Scientist: The target is a Gp49-like phage-derived protein from Streptosporangiales, or possibly one domain of it: MRQELYDIELEPAVEAWLDTLSDRDHAAVEAAVERLAEFGDRMPYGHARDLGDGLWELRFDISRHSVRLTYWLAEGRRAVLLTAFYKTRDRQPRDVERARKVMAECMAGGLEHGAAHRLYEGRG

The starting design is a nanobody, numbered sequentially along its chain: EVQLVESGGGLVQPGRSLTLSCAASGFISSTYLMGWYRQAPGKQRELVAAIWVKVLLYADSVKGRFTISRDNAKNSIYLQMNSLRPEDTALYYCAAGGPGSEFRYWGQGTQVTVSS

How does it sit?

Colleague: Every structure and outcome here, however believable, is computed rather than measured. The binder covers a target helix. W52 in its CDR2 loop rests against the helix's R100, M103, A104 and M107, and joins binder V53 against target D53. Binder V55 meets target R100 and A104, while binder L57 meets target K101, A104 and E105. The binder's L33, L47 and F103 surround target A108, whose backbone hydrogen-bonds to binder Y37. CDR3 reaches the target's W72, E75 and R78.

Scientist: Should I expect E102D in CDR3 to leave binding intact, or change it?

Colleague: Change it, for the worse, by prediction. The glutamate lies against target W72 and M107 and forms a salt bridge with R78. The shorter aspartate keeps only M107 and sits near the target's negative E75, probably trading attraction for repulsion.

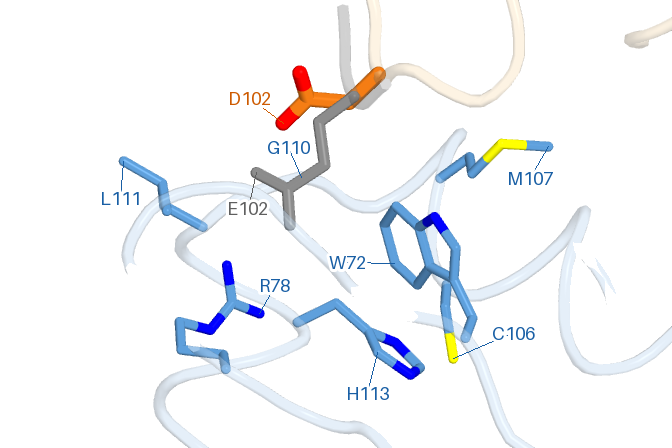
E102D near target W72, R78 and M107, with the old side chain gray, the new one orange and target residues blue. Each close-up shows one of several predicted models, with close polar atoms joined by dashes; some don't hold up in repeat predictions, and the text doesn't count them.

Scientist: Which binds more tightly, the starting design or a mutant with V55L and E102R?

Colleague: The starting design, by a wide predicted margin. The mutant has no reliable pose to interpret. Arginine might be repelled by target R78, but its effect can't be separated from the leucine's.

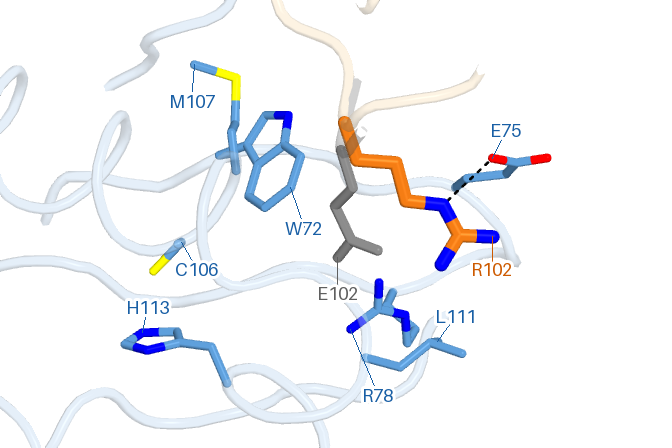
E102R with target W72, E75, R78 and M107.

Scientist: Is the CDR3 mutant with G97R and R104F worse at binding?

Colleague: No, it is predicted to be better, and becomes the working design. Where glycine had no stable contact, R97 lies along target M107 and hydrogen-bonds to its backbone. Position 104 exchanges a salt bridge with target E75 for packing against G110. Binder G100 loses its bond to target W72, while binder E102 leaves target W72 and M107 for L111 and a backbone bond to E75. The gains apparently outweigh the losses, though neither substitution is isolated.

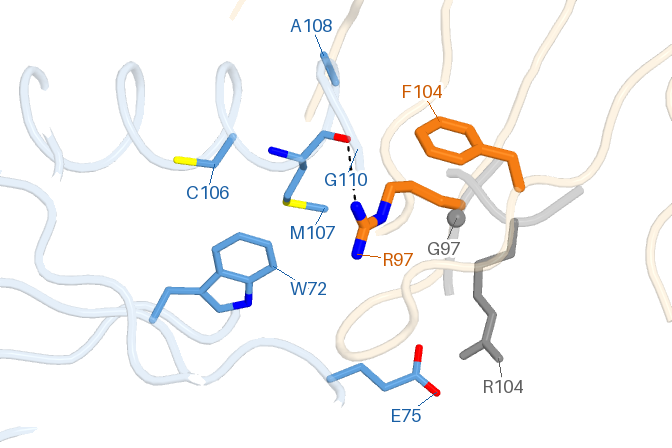
G97R and R104F with target E75, M107 and G110.

Scientist: Does S101P strengthen or weaken the complex?

Colleague: It weakens the modelled complex. Serine grazes target E75, and proline only brushes L73 through E75. Binder T31 gains target D53, but binder F104 leaves target G110. Proline's rigid ring may restrict CDR3 unfavorably.

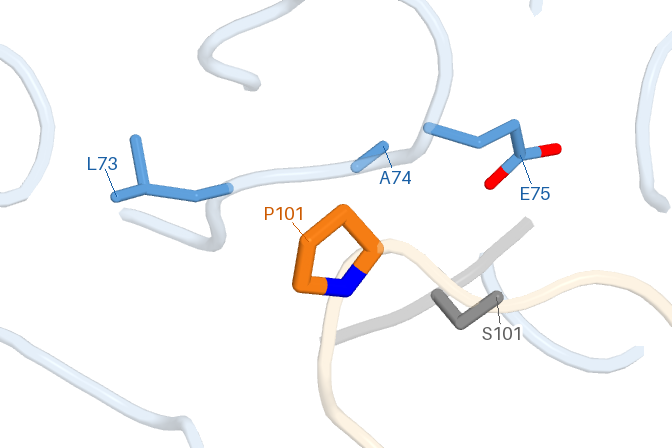
S101P near target L73, A74 and E75, with the old binder laid onto the new pose.

Scientist: Can you check whether P99A with E102D gives the target a stronger partner?

Colleague: Yes, a stronger one in the prediction, so both carry forward. Unlike the proline, which had no lasting contact, A99 touches target M107 and bonds through its backbone to W72. D102 retains the backbone bond to target E75 and the bridge to R78, though it leaves L111 and sits near E75's like charge. Since E102D alone hurt earlier, alanine may supply the gain, but the surrounding loop has changed too.

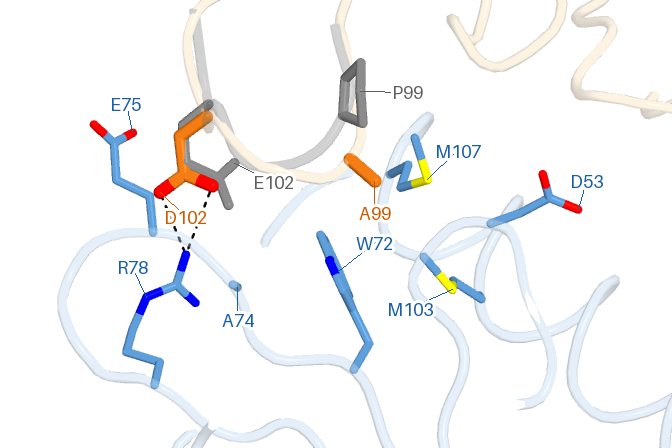
P99A and E102D with target W72, E75, R78 and M107.

Scientist: Should I expect L57I with R97L to change binding?

Colleague: Yes, expect it to be much worse. Isoleucine keeps target A104 and E105 but loses K101. Leucine at 97 still meets target M107, yet its side chain cannot hydrogen-bond, and it loses W72. Binder A99 also lets go of both, suggesting that these CDR3 contacts depend on each other.

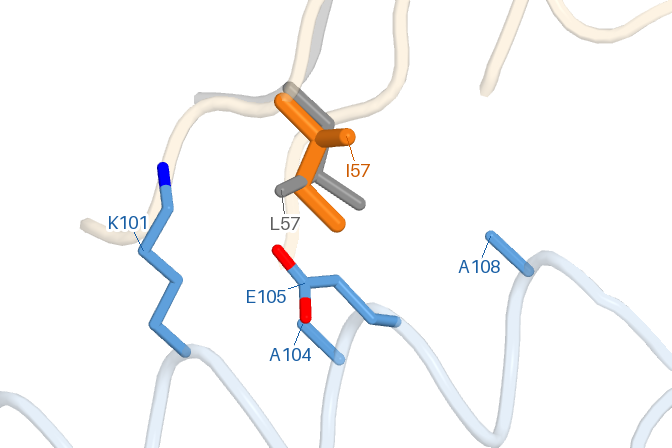
L57I with target K101, A104 and E105.

Scientist: Compare the mutant carrying D102Y and F104I with the working design. Which binds more tightly?

Colleague: The working design, by far, as computed. Tyrosine leans on target E75 without aspartate's backbone bond to it or the bridge to R78. Isoleucine loses phenylalanine's light touch on target M107 and A108. Lost polar pairing plausibly contributes.

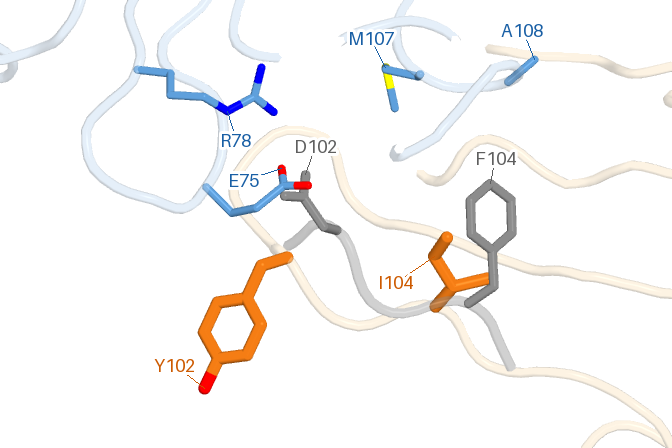
D102Y and F104I with target E75, R78, M107 and A108.

Scientist: Is a mutant with L57K and G100R a worse binder?

Colleague: Yes, it is predicted to be worse. Lysine gains a salt bridge with target E105 but gives up leucine's packing on K101 and A104. The arginine only skims target D41, L73 and E75, where glycine skimmed E75. An exposed charge pair may not repay the lost nonpolar contact.

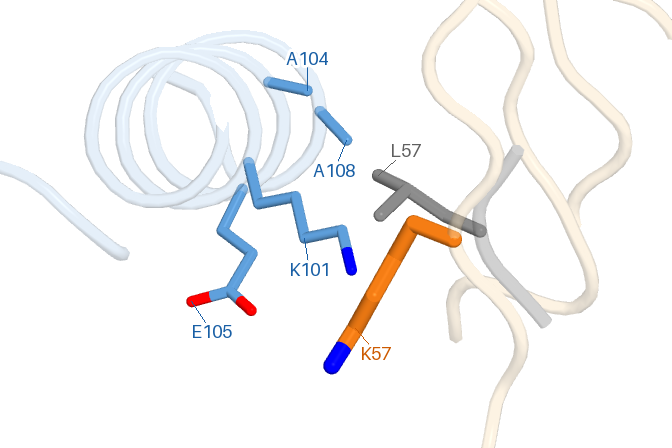
L57K with target K101, A104 and E105.

Scientist: Do L57R and R97N together strengthen or weaken the complex?

Colleague: They weaken it greatly in the prediction, leaving no trustworthy pose. The old residues held target K101, A104 and E105, and W72 and M107, respectively. Disturbing both patches could be responsible, but there are no new contacts to confirm that.

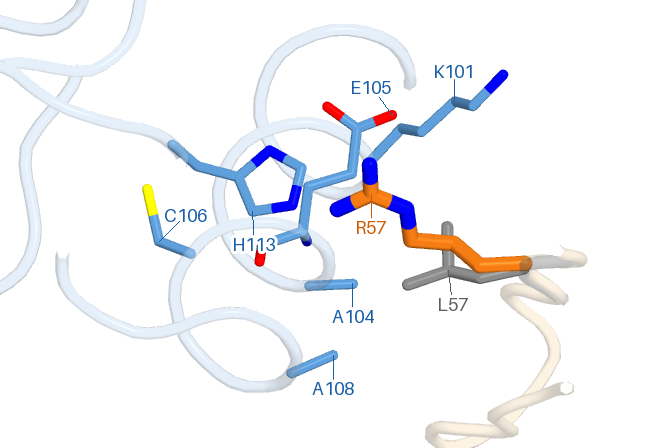
L57R laid onto the earlier design's pose, near target K101, A104 and E105.

Scientist: Would A50F in CDR2 give the target a stronger partner?

Colleague: No, a weaker one, as modelled. Alanine hardly reaches target A108, whereas phenylalanine presses against it. That added contact doesn't explain the loss, though the ring may crowd an already enclosed spot.

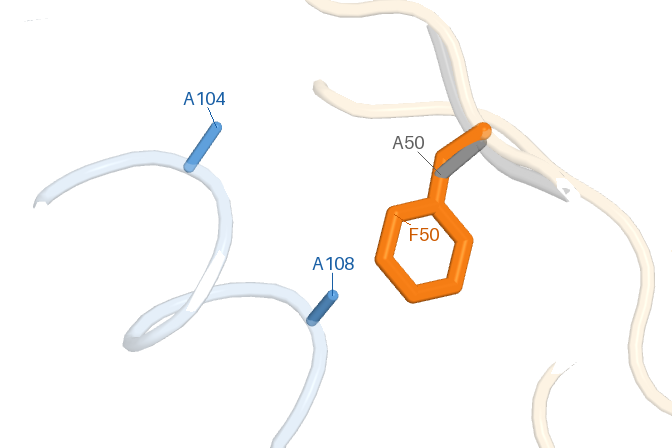
A50F with target A104 and A108.

Scientist: Should binding stay intact with T31K in CDR1 and R97Y?

Colleague: No, it is expected to worsen. Lysine loses threonine's faint contact with target D53. Tyrosine still covers target W72 and M107 but lacks arginine's hydrogen bond. Binder A99 also leaves M107, and binder D102 loses its polar links to target E75 and R78. Packing at 97 may not suffice to organize the loop.

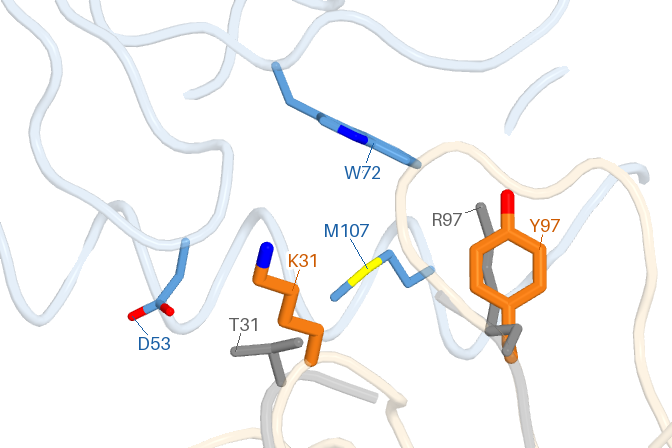
T31K and R97Y with target D53, W72 and M107.

Scientist: Which holds on more tightly, the working design or a mutant with V55M and S101R?

Colleague: The working design, with a large predicted lead. Methionine keeps valine's contacts with target R100 and K101 but trades A104 for target E97. Arginine, like serine, only grazes target E75. Binder R97 and A99 both lose target W72, so the damage may involve both loops.

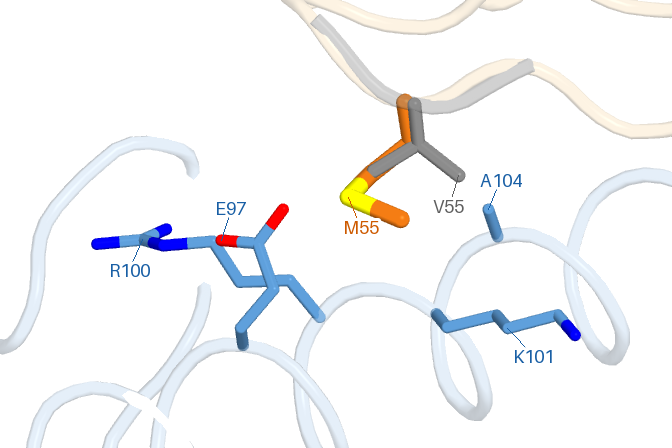
V55M with target E97, R100, K101 and A104.

Scientist: Is the mutant with L57F and G100D worse at binding?

Colleague: Yes, its computed binding is worse. Phenylalanine keeps only E105 of leucine's target partners, losing K101 and A104, so shape seems to matter beyond hydrophobicity. Aspartate, like glycine, scarcely meets target E75, although its charge could be unwelcome there.

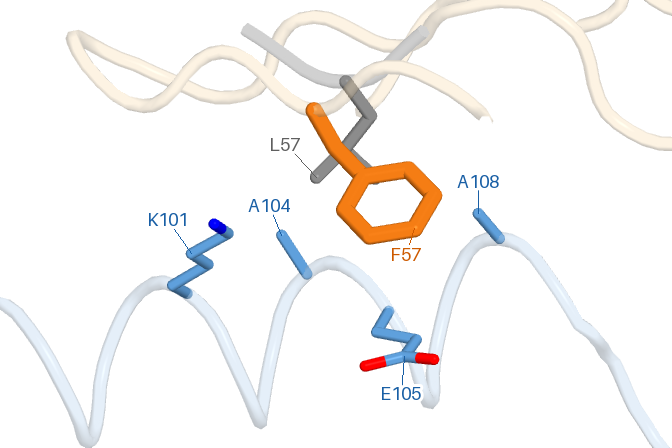
L57F with target K101, A104 and E105.

Scientist: Does L33I in CDR1, with S101Y, strengthen or weaken the complex?

Colleague: It sharply weakens the predicted complex. Local contacts don't show why: isoleucine keeps target A104, M107 and A108, and tyrosine stays marginal at E75. However, binder R97 loses target W72 and comes near the target's positive R78, suggesting an indirect cost.

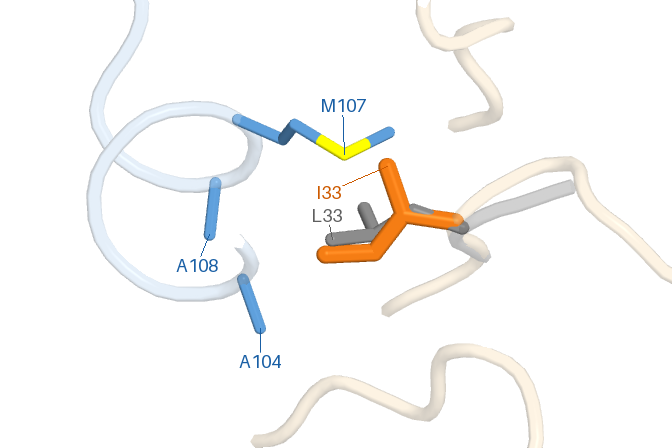
L33I with target A104, M107 and A108.

Scientist: Can you tell whether D102S with F104R makes a stronger partner?

Colleague: It makes a weaker one, by prediction. Serine adds a hydrogen bond to target E75, and arginine bonds to the backbone of target M107 and A108, residues phenylalanine only brushed. But the salt bridge to target R78 disappears, and may be worth more than those additions.

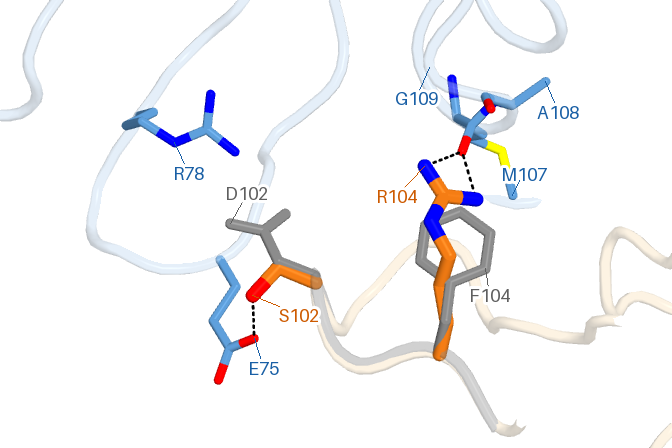
D102S and F104R with target E75, R78, M107 and A108.

Scientist: Should I expect K54D in CDR2 to leave binding intact?

Colleague: No, expect a large drop. Lysine has no consistent target contact, while aspartate forms a salt bridge with target R98. The pose shifts, separating binder L33 from target A104 and binder R97 from target W72. The new attraction may pull the binder out of a better position.

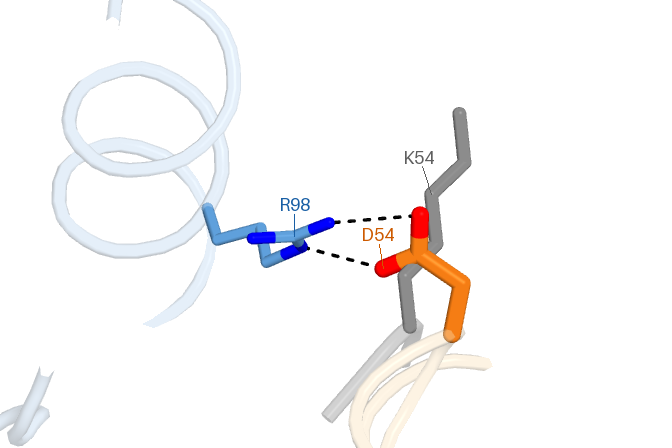
K54D and target R98, with the old binder laid onto the new pose.

Scientist: Between the G98S mutant and the working design, which binds more tightly?

Colleague: The mutant is predicted to, so G98S carries forward. Both glycine and serine just skim target M107, so contacts don't explain the gain. Serine is less flexible and might steady CDR3 between R97 and A99.

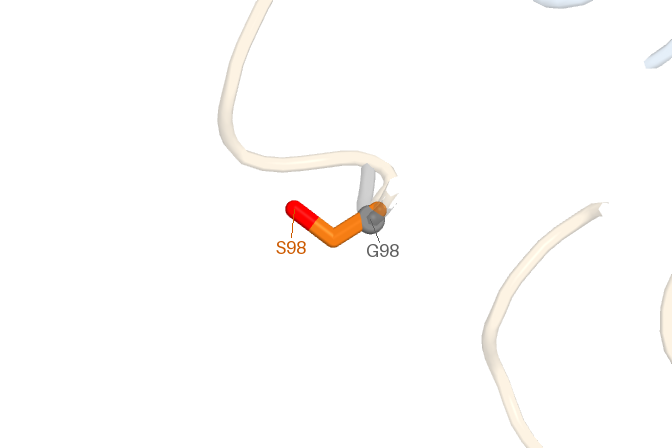
G98S, with no target residue close enough to be drawn.

Scientist: Is the V55Y mutant worse than this working design?

Colleague: Yes, its modelled binding is worse. Tyrosine reaches target E97 and hydrogen-bonds to target R100, but abandons valine's contacts with K101 and A104. As with methionine, a longer side chain seems to fit this stretch of helix less well.

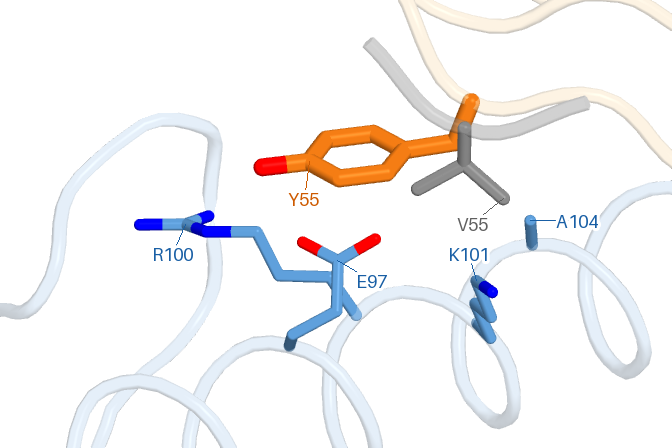
V55Y with target E97, R100, K101 and A104.

Scientist: Do W52F and R97L strengthen or weaken the complex?

Colleague: They weaken it severely, as computed. The smaller ring keeps target M103, A104 and M107 but loses D53 and R100. Leucine again forfeits target W72 and the bond to M107's backbone. Either loss could contribute.

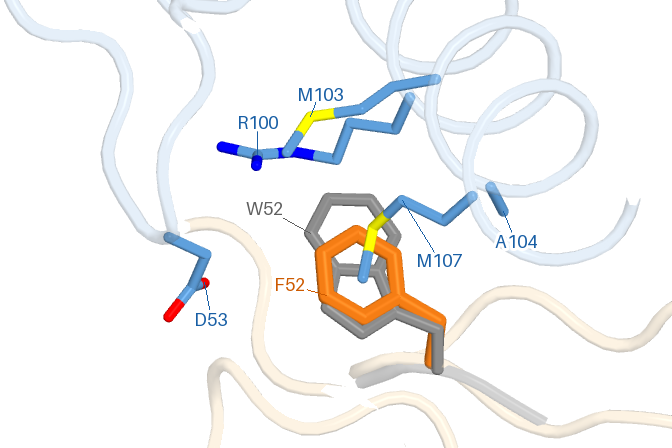
W52F with target D53, R100, M103, A104 and M107.

Scientist: Which design comes out best overall?

Colleague: The one carrying G97R, G98S, P99A, E102D and R104F, which has a confidently modelled interface and is predicted to bind far better than the start: EVQLVESGGGLVQPGRSLTLSCAASGFISSTYLMGWYRQAPGKQRELVAAIWVKVLLYADSVKGRFTISRDNAKNSIYLQMNSLRPEDTALYYCAARSAGSDFFYWGQGTQVTVSS

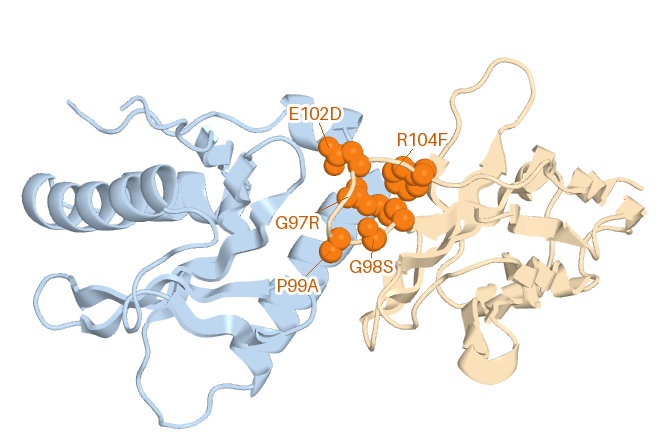
The final complex, with the target pale blue, the binder pale orange and side chains that differ from the start as orange spheres.

Scientist: So what does this target want from a binder?

Colleague: The predictions favor closely fitted nonpolar cover around the target's A104, M107 and A108. On the binder, that means leucines at 33, 47 and 57, a broad tryptophan at 52 and a compact valine at 55, with Y37 bonding to the helix backbone.

In CDR3, they favor arginine at 97, which both packs and hydrogen-bonds, then serine at 98 and a small alanine at 99 whose backbone meets target W72. An acidic side chain at 102 pairs with target R78, and binder F104 rests on target G110. Several of these preferences come from paired substitutions, so individual credit is uncertain.

They disfavor extra bulk at binder positions 50 and 55, charged or differently shaped residues at 57, proline at 101 and aspartate at 54. Above all, they argue against gaining a salt bridge or hydrogen bond at the expense of packing on the helix.